Changing a nanobody's contacts with a Bacillaceae DUF2642 domain

The target is a DUF2642 domain-containing protein from Bacillaceae, a member of a family whose function is not assigned; the chain used here may be one domain of a longer protein. Every structure and every outcome below is computed, a model's estimate of binding and not a laboratory measurement.

Target sequence: MEKNYPSFIHLIDSYLYETLKQLNQKEVIVQTTKGTVSGYLKKVMPDHIVVYSGGSDFHIRIQQIVWVIPKR

The binder is a nanobody, a single antibody domain that makes most of its contacts through three loops, CDR1 to CDR3. Residues are numbered sequentially along each chain as shown.

Starting nanobody: QVQLQESGGGLVQAGGSLRLSCAVSGSISSIYFLGWYRQAPGKQREFVASISSGGRTVYRDSVKGRFTISRDNAKNTVYLQMNSLKPEDTAVYYCNALDILSPSDGRFRLYWGQGTQVTVSS

The predicted pose of the binder on its target:
């Protein structure tokens, strides 16, 4: 494999991922392509996040995330 | 203060194309999301497409491959190119900006345009 392969290894907006890391362990509102999830941002990985809401862990692929903001 | 001005809506036959424009004016921070939402009569407003300040695009599944969101940084304008239009795409389309002032402080501002009607006849 040639080393000039593009360095978009995550195929995600690096700003979105950095913002998610800053909000890790905080209450958030996540807009997805299918709706909104509100809860505790439990885990942030390069390809997905885990939001705890209503007693359940929601595993959300970063490709489906439109934006995230903290809850007040 | 951010203002959003939409244009480009109208009546088009199924299979046709329209291009929506949204001019963004005022002060916006370095971290923001611009997008398009739509609302048909009697239905909830739904996400259509978004583009981040970093250029990442996200689409509703039902419009992927038919709609393209883009922006012109010089004109501070976001576009929605809508191809292969279907009667199901009939709705009022809203331009939207989420301006992130401070992610760690939870400060953000959400702006909406007035909406522009898109009607796709069969």

The site on the target combines a greasy strand surface (Val66, Trp67, Ile69, Pro70) with a helical face (Tyr15, Leu16, Thr19, Gln22, Leu23). Charged residues sit around it: Asp13, Lys34 and Arg72. In the starting model, CDR1 and CDR3 covered much of the greasy surface, while Ser52 and Arg56 in CDR2 reached Asp13.

The first variant combined Phe33 to Tyr in CDR1 with Ser50 to Tyr and Tyr59 to Val in CDR2. Phe33 had rested against the target's Trp67, while Ser50 and Tyr59 only grazed Val66 and Thr33. It seems that this variant is predicted to bind the target less strongly than the starting design, which therefore stayed in place. The model gave no reliable pose, so the new contacts are unknown. Tyrosine is much larger than serine and may have been hard to fit at position 50, but the three changes cannot be separated.

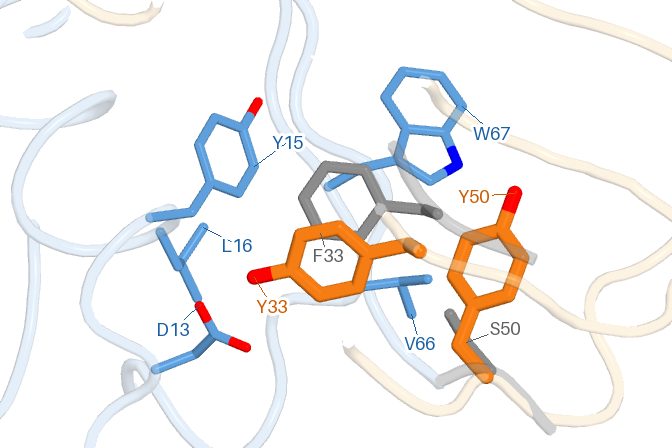
Phe33 to Tyr and Ser50 to Tyr, with the old side chains in gray, the new ones in orange and target residues including Asp13, Tyr15, Val66 and Trp67 in blue. Each close-up shows one of several predicted models, with close polar atoms joined by dashes; only those that persist from model to model count as bonds in the text.

The next variant carried Ile28 to Leu, Ile31 to Leu and Arg56 to Asn. Ile28 had no lasting contact with the target, and Ile31 sat against Tyr15. Arg56 lay against Asp13, and its side chain hydrogen-bonded to the backbone of Ile62, Gln63 and Ile65. As long as these three changes are included, the binder is predicted to underperform the best design so far, still the starting one. No trustworthy pose came with the result. Asparagine is shorter than arginine and has no charge to offer Asp13, which may be part of the reason.

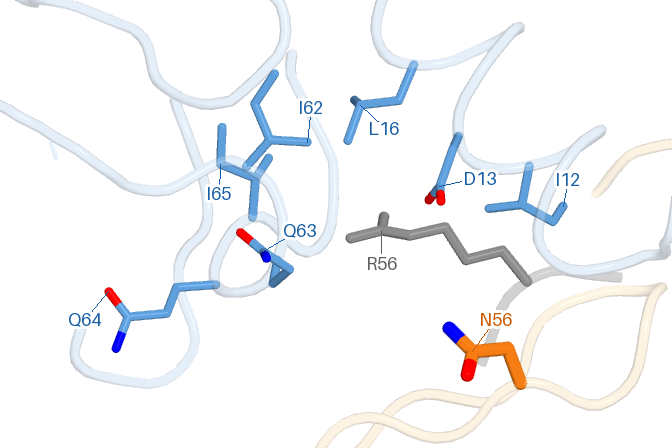
Arg56 to Asn, drawn with target residues including Asp13, Ile62, Gln63 and Ile65.

Arg56 changed again in the third variant, this time to Lys, together with Val58 to Ala in CDR2 and Phe108 to Gln in CDR3. Val58 made light contact with Thr33, Gln63, Ile65 and Val66, and Phe108 sat against Ile69. The takeaway for this trio is that predicted binding deteriorates, so none of it was kept. The pose was too uncertain to read. Two of the changes take greasy surface away from a greasy part of the target, a likely handicap, though the share of each is unknown.

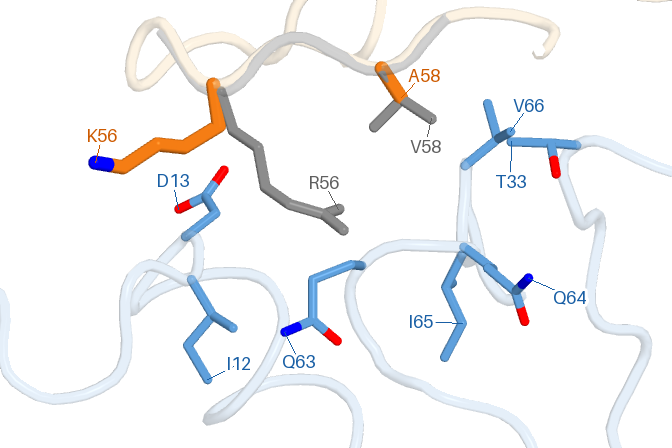
Arg56 to Lys and Val58 to Ala, the variant laid onto the earlier design's pose, with target residues including Asp13, Gln63, Ile65 and Val66.

A single change followed, Arg109 to Glu in CDR3. Arg109 had no steady contact with the target. Scoring the change suggests poorer predicted binding than the best design so far, which was left unaltered. With no contact before and no dependable pose after, the contacts do not explain the result.

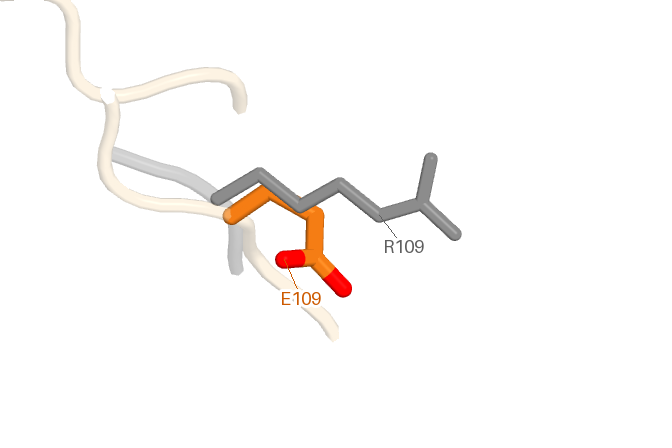
Arg109 to Glu, with no target residue close enough to be drawn.

The fifth variant brought together Ile31 to Val in CDR1 and Leu98 to His and Gly106 to His in CDR3. Ile31 touched Tyr15, Leu98 lay against Trp67 and Ile69, and Gly106 just reached Pro70. It seems that this variant is predicted to bind less strongly than the best design so far, and it was set aside. Its pose was unreliable. Putting a polar histidine where leucine had met two greasy residues is one plausible cause, but the other changes may have contributed.

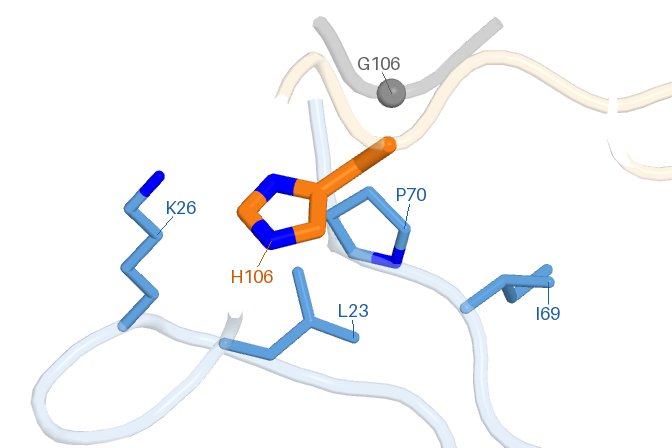
Gly106 to His, the variant laid onto the earlier design's pose, with target residues Leu23, Lys26, Ile69 and Pro70.

Leu98 was then changed alone, to Lys, giving up the same contacts with Trp67 and Ile69. As long as Leu98 to Lys is included, the binder is expected to underperform the best design so far, so the leucine stayed. The model could not place the new side chain with confidence. A charged group is probably a poor match for this greasy patch.

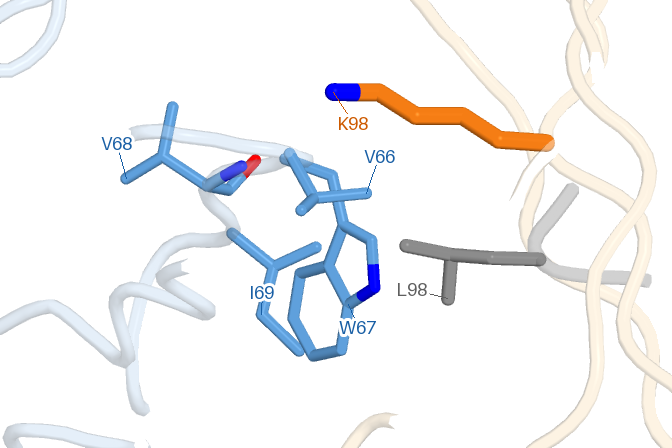
Leu98 to Lys, drawn with the target's Val66, Trp67, Val68 and Ile69.

The seventh variant joined Phe33 to Tyr, Phe108 to Trp and Arg109 to Glu. In the design it started from, Phe33 met Trp67, Phe108 met Ile69, and Arg109 had no lasting contact. The takeaway here is that predicted binding improves by a large margin, and all three changes were carried forward. Tyr33 kept the contact with Trp67. Trp108 covered Ile69, Pro70 and Arg72; its side chain hydrogen-bonded to the backbone of Pro70, and its own backbone bonded to Arg72. Glu109 only brushed Arg72, and Arg56 lost its bond to Gln63. The larger tryptophan surface probably helped, though the trio was scored as one.

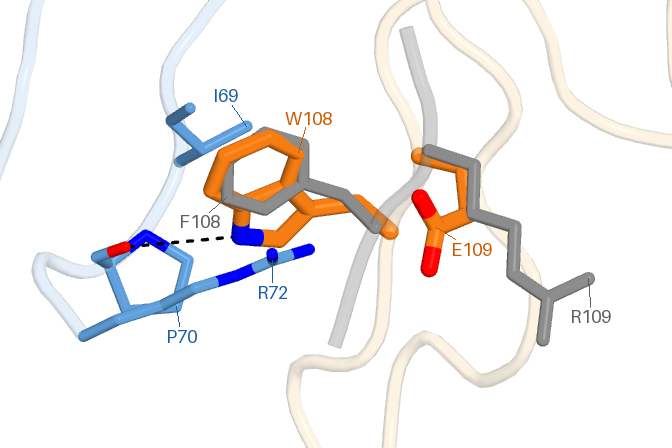
Phe108 to Trp and Arg109 to Glu, drawn with the target's Ile69, Pro70 and Arg72.

On this new background, Leu98 was changed to Tyr. The leucine still sat against Trp67 and Ile69. Scoring Leu98 to Tyr suggests much poorer predicted binding than the best design so far, so Leu98 was retained. No clear pose emerged. Tyrosine is bulkier than leucine and carries a hydroxyl, either of which may suit this spot badly.

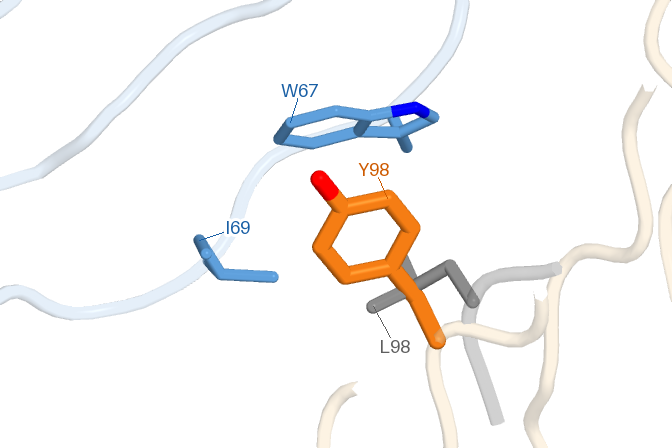
Leu98 to Tyr, drawn with the target's Trp67 and Ile69.

Next came Ile31 to Trp, Tyr59 to Thr and Trp108 to Asp together. Ile31 contacted Tyr15, Tyr59 grazed Thr33, and Trp108 held its broad contact with Ile69, Pro70 and Arg72. It seems that this variant is predicted to bind far less strongly than the best design so far, and nothing from it was kept. The pose was again unreliable. Aspartate could pair with Arg72 by charge, but it cannot replace tryptophan's greasy surface, which may account for some of the loss.

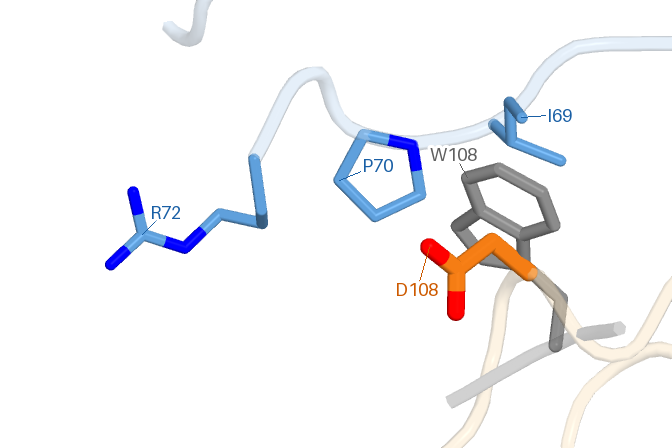
Trp108 to Asp, drawn with the target's Ile69, Pro70 and Arg72.

Pro103, in CDR3, was changed to Ile by itself. The proline had made only slight contact with Gln22. As long as Pro103 to Ile is included, the binder is predicted to outbind the best design so far, and the isoleucine was carried forward. Ile103 lay against Thr19, Gln22 and Leu23. Elsewhere, Tyr32 and Tyr33 now met Tyr15, Leu110 met Trp67, and Ile31 let go of Tyr15. The added greasy contact on the helix is the likeliest reason.

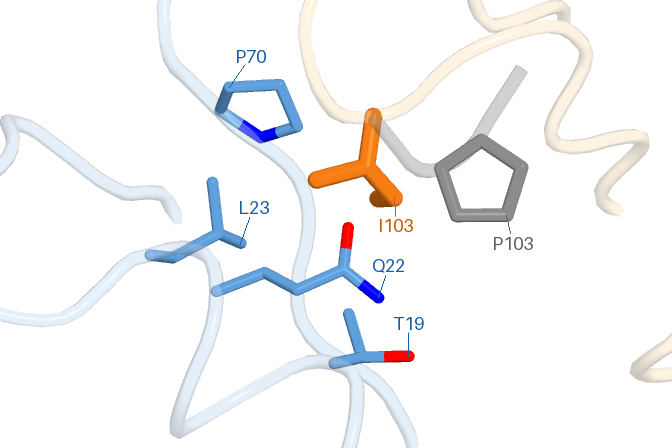
Pro103 to Ile, the old binder laid onto the new pose, with the target's Thr19, Gln22, Leu23 and Pro70.

The following variant had Tyr33 to Leu, Tyr59 to Arg and Ile103 to Glu. Tyr33 touched Tyr15 and Trp67, Tyr59 skimmed Thr33, and Ile103 held its new helix contacts. The takeaway for this set is that predicted binding deteriorates sharply, and the best design so far was unchanged. The new contacts could not be resolved. Losing an aromatic ring beside Tyr15 and Trp67, and placing a charge near Leu23, may both have hurt.

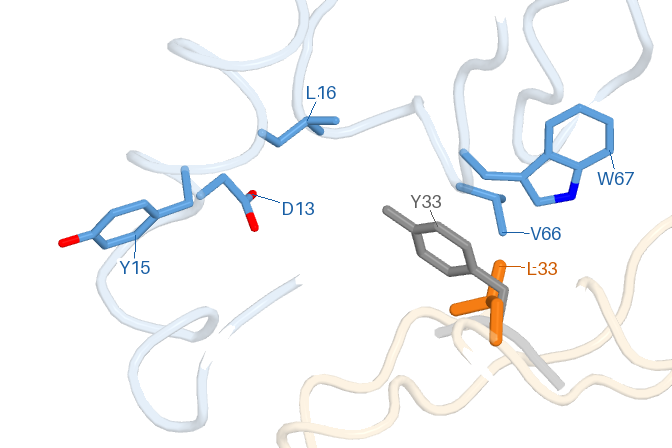
Tyr33 to Leu, drawn with target residues including Asp13, Tyr15, Leu16 and Trp67.

Ile31 to Val returned, now alone. By this stage Ile31 had no steady contact with the target. Scoring it suggests better predicted binding than the best design so far, and Val31 was carried forward. The valine sat against Tyr15, and Ser52 gained a hydrogen bond to Asp13. In exchange, Tyr32 left Tyr15, Leu110 left Trp67, and Arg56 lost its salt bridge to Asp13 while still touching it. The smaller side chain may simply fit better beside Tyr15.

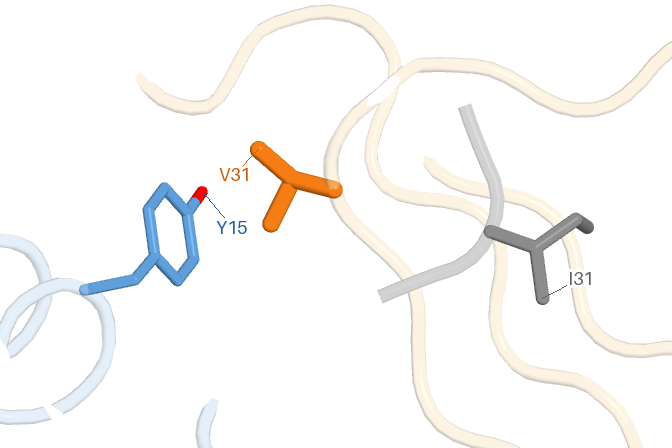
Ile31 to Val, the old binder laid onto the new pose, with the target's Tyr15.

Leu110, near the end of CDR3, was then changed to Pro. It had no steady contact with the target. It seems that this variant is predicted to bind far less strongly than the best design so far, so Leu110 stayed. There was no reliable pose, and the contacts do not explain so large a drop.

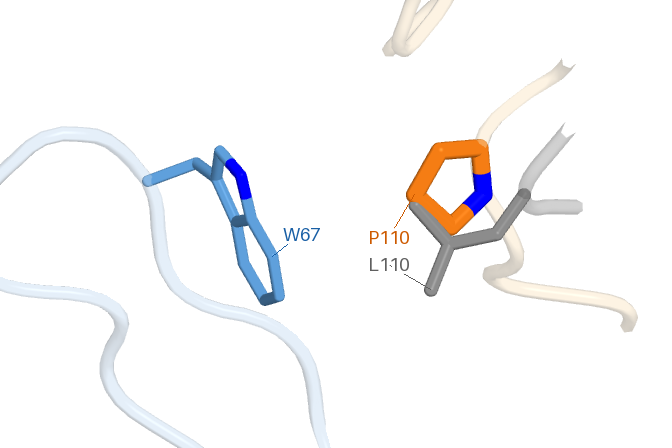
Leu110 to Pro, drawn with the target's Trp67.

Three changes came next: Val31 to Leu, Ser52 to Thr and Arg56 to Asn. Val31 met Tyr15, Ser52 hydrogen-bonded to Asp13, and Arg56 lay against Asp13 while bonding to the backbone of Ile62 and Ile65. As long as all three are included, the binder is predicted to fall far behind the best design so far, which stood. Leu31 lost its steady contact, though Tyr32 moved onto Tyr15, and Thr52 and Asn56 each only grazed Asp13. The weakened hold on Asp13 is a likely factor.

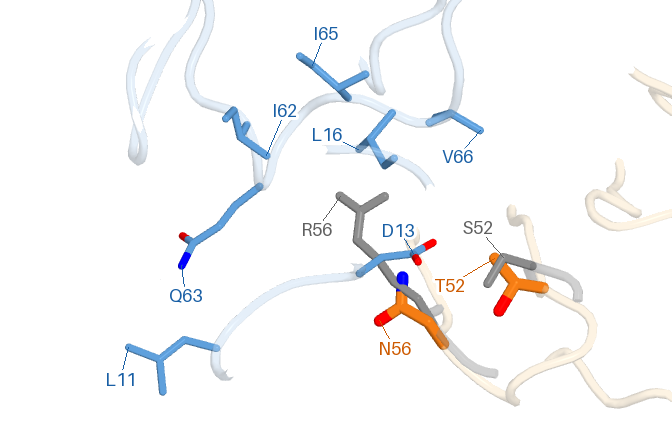
Arg56 to Asn and Ser52 to Thr, drawn with target residues including Asp13, Ile62, Gln63 and Ile65.

Another CDR2 set held Ser52 to Lys, Arg56 to His and Val58 to Leu. The serine and arginine had the roles just described, and Val58 lightly touched Thr33, Gln63, Ile65 and Val66. The takeaway is that predicted binding deteriorates, and the set was dropped. Lys52 did form a salt bridge with Asp13, Leu58 settled on Val66, and Leu110 reached Trp67. His56, however, had no steady contact. Those gains apparently did not make up for arginine's lost contacts.

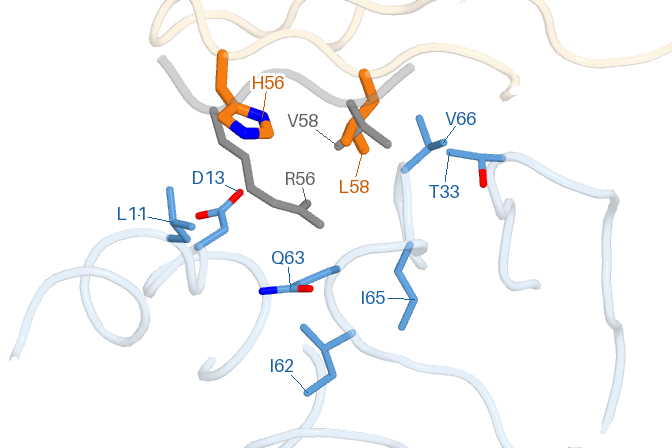
Arg56 to His and Val58 to Leu, drawn with target residues including Asp13, Thr33, Ile62 and Val66.

Trp108 to Leu was scored alone, against a tryptophan that covered Ile69, Pro70 and Arg72 and hydrogen-bonded to the last two. Scoring it suggests far poorer predicted binding than the best design so far, so Trp108 remained. Leu108 touched only Ile69. Asp61 gained a salt bridge with Lys34, while Ser52 lost its bond to Asp13. The smaller, non-aromatic side chain probably covers too little of this edge.

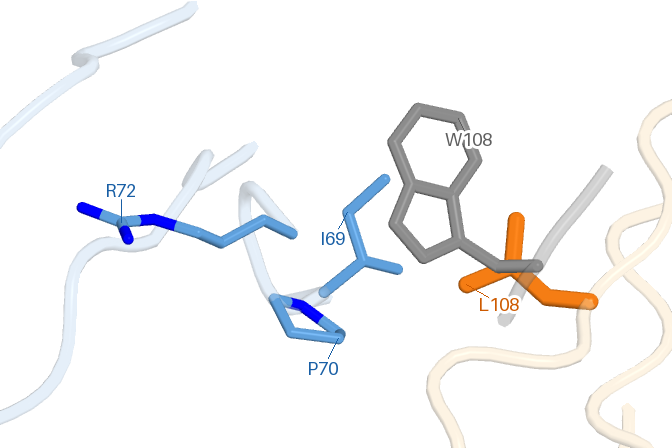
Trp108 to Leu, drawn with the target's Ile69, Pro70 and Arg72.

Ile100, in CDR3, rested against Tyr15 and was changed to Met. It seems that this variant is predicted to bind the target about as strongly as the best design so far; with no clear gain, Ile100 was kept. Met100 turned to Ile69, Ile103 exchanged Gln22 for Pro70, and Glu109 formed a salt bridge with Arg72. Both side chains are greasy and similar in size, which may be why the contacts could shift at little cost.

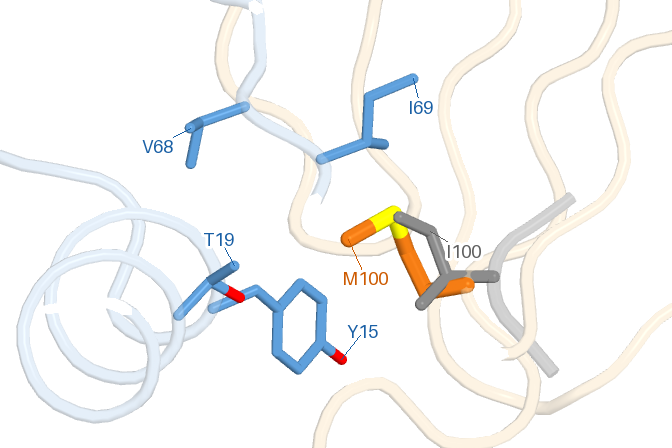
Ile100 to Met, drawn with the target's Tyr15, Thr19, Val68 and Ile69.

Then came Ser50 to Met, Arg56 to Lys and Ile103 to His. Ser50 grazed Val66, Arg56 held Asp13 and the nearby backbone, and Ile103 covered Thr19, Gln22 and Leu23. As long as these are included, the binder is expected to underperform the best design so far by a wide margin, and it was not adopted. Met50 did sit on Val66, and Glu109 paired with Arg72. Lys56 only skimmed Asp13, and His103 hydrogen-bonded to Tyr15 and Gln22 but no longer covered Leu23. Lost greasy contact and a weaker grip from position 56 may both matter.

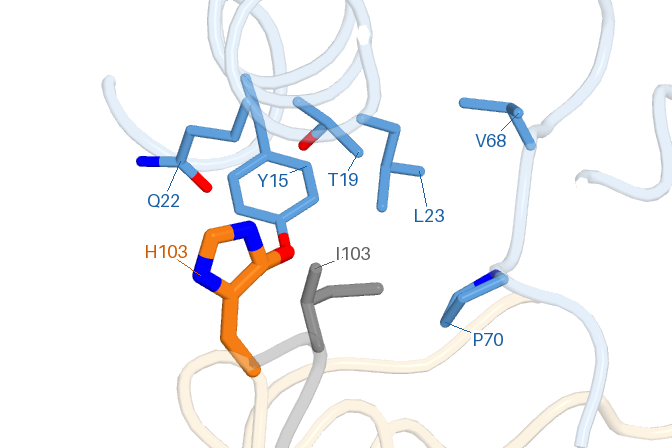
Ile103 to His, drawn with target residues including Tyr15, Gln22, Leu23 and Pro70.

The nineteenth variant contained Ser52 to Asp, Leu98 to Tyr and Ser104 to Met. Ser52 bonded to Asp13, Leu98 lay on Trp67 and Ile69, and Ser104 touched Gln22 slightly. The takeaway is that predicted binding deteriorates greatly, leaving the best design so far as it was. Tyr98 kept both of leucine's contacts, Met104 settled on Gln22, and Val58 on Val66. But Asp52 only brushed Leu16, Val31 and Arg56 came away from Tyr15 and Asp13, and Tyr37 left Gln31. Asp52 and Asp13 carry like charges, which may have helped push this region apart.

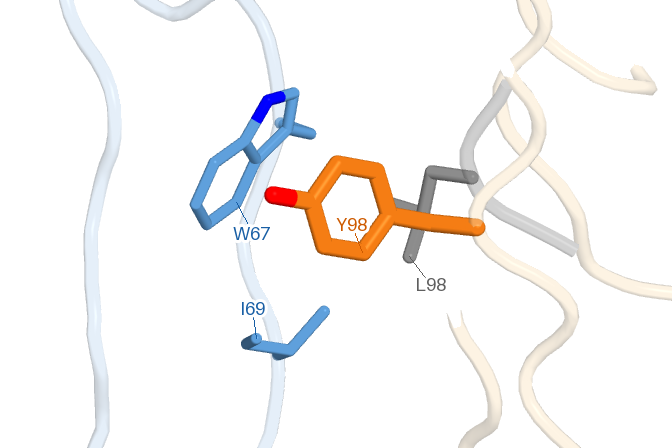
Leu98 to Tyr, drawn with the target's Trp67 and Ile69.

The overall best was therefore the design reached with Ile31 to Val. It differs from the start by that change plus Phe33 to Tyr, Pro103 to Ile, Phe108 to Trp and Arg109 to Glu, and it is predicted to bind far better than the starting nanobody.

Best design: QVQLQESGGGLVQAGGSLRLSCAVSGSISSVYYLGWYRQAPGKQREFVASISSGGRTVYRDSVKGRFTISRDNAKNTVYLQMNSLKPEDTAVYYCNALDILSISDGRWELYWGQGTQVTVSS

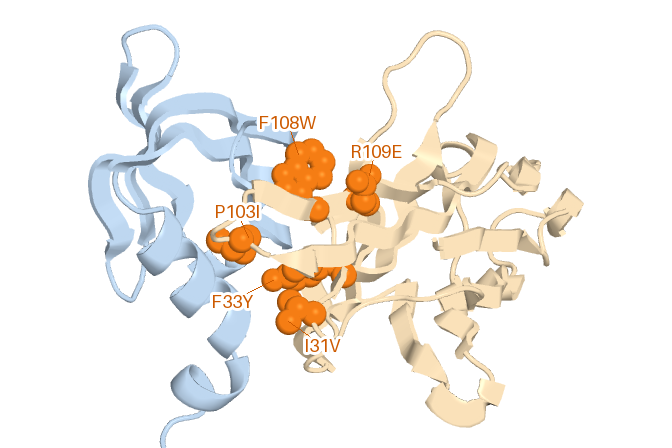
The whole final complex, target in pale blue and binder in pale orange, with the side chains that differ from the start as orange spheres.

What this target seems to want is a greasy, well-fitted CDR3 backed by polar anchors in CDR2. The predictions favor tryptophan at 108, over Ile69, Pro70 and Arg72; leucine there, tested alone, was predicted to be much worse. They favor leucine at 98, against Trp67 and Ile69, since lysine and tyrosine each lost on their own. Isoleucine at 103 suits the helix around Leu23, while glutamate and histidine appeared there only in losing sets. Position 100 accepts isoleucine or methionine.

In CDR1, the predictions favor valine at 31 beside Tyr15. An aromatic residue at 33 looks sensible against Trp67, though tyrosine there was never tested alone. In CDR2, arginine at 56 is worth keeping for Asp13 and the neighboring backbone: asparagine, lysine and histidine all came in losing sets, though never by themselves. Serine at 52 is supported in the same tentative way.

The predictions advise against charge at 98 and proline at 110. Glutamate at 109 needs caution: alone it was predicted to weaken the starting design, yet it belongs to the set that brought the large predicted gain. A new contact is also no guarantee, since several losing variants gained one while giving up others.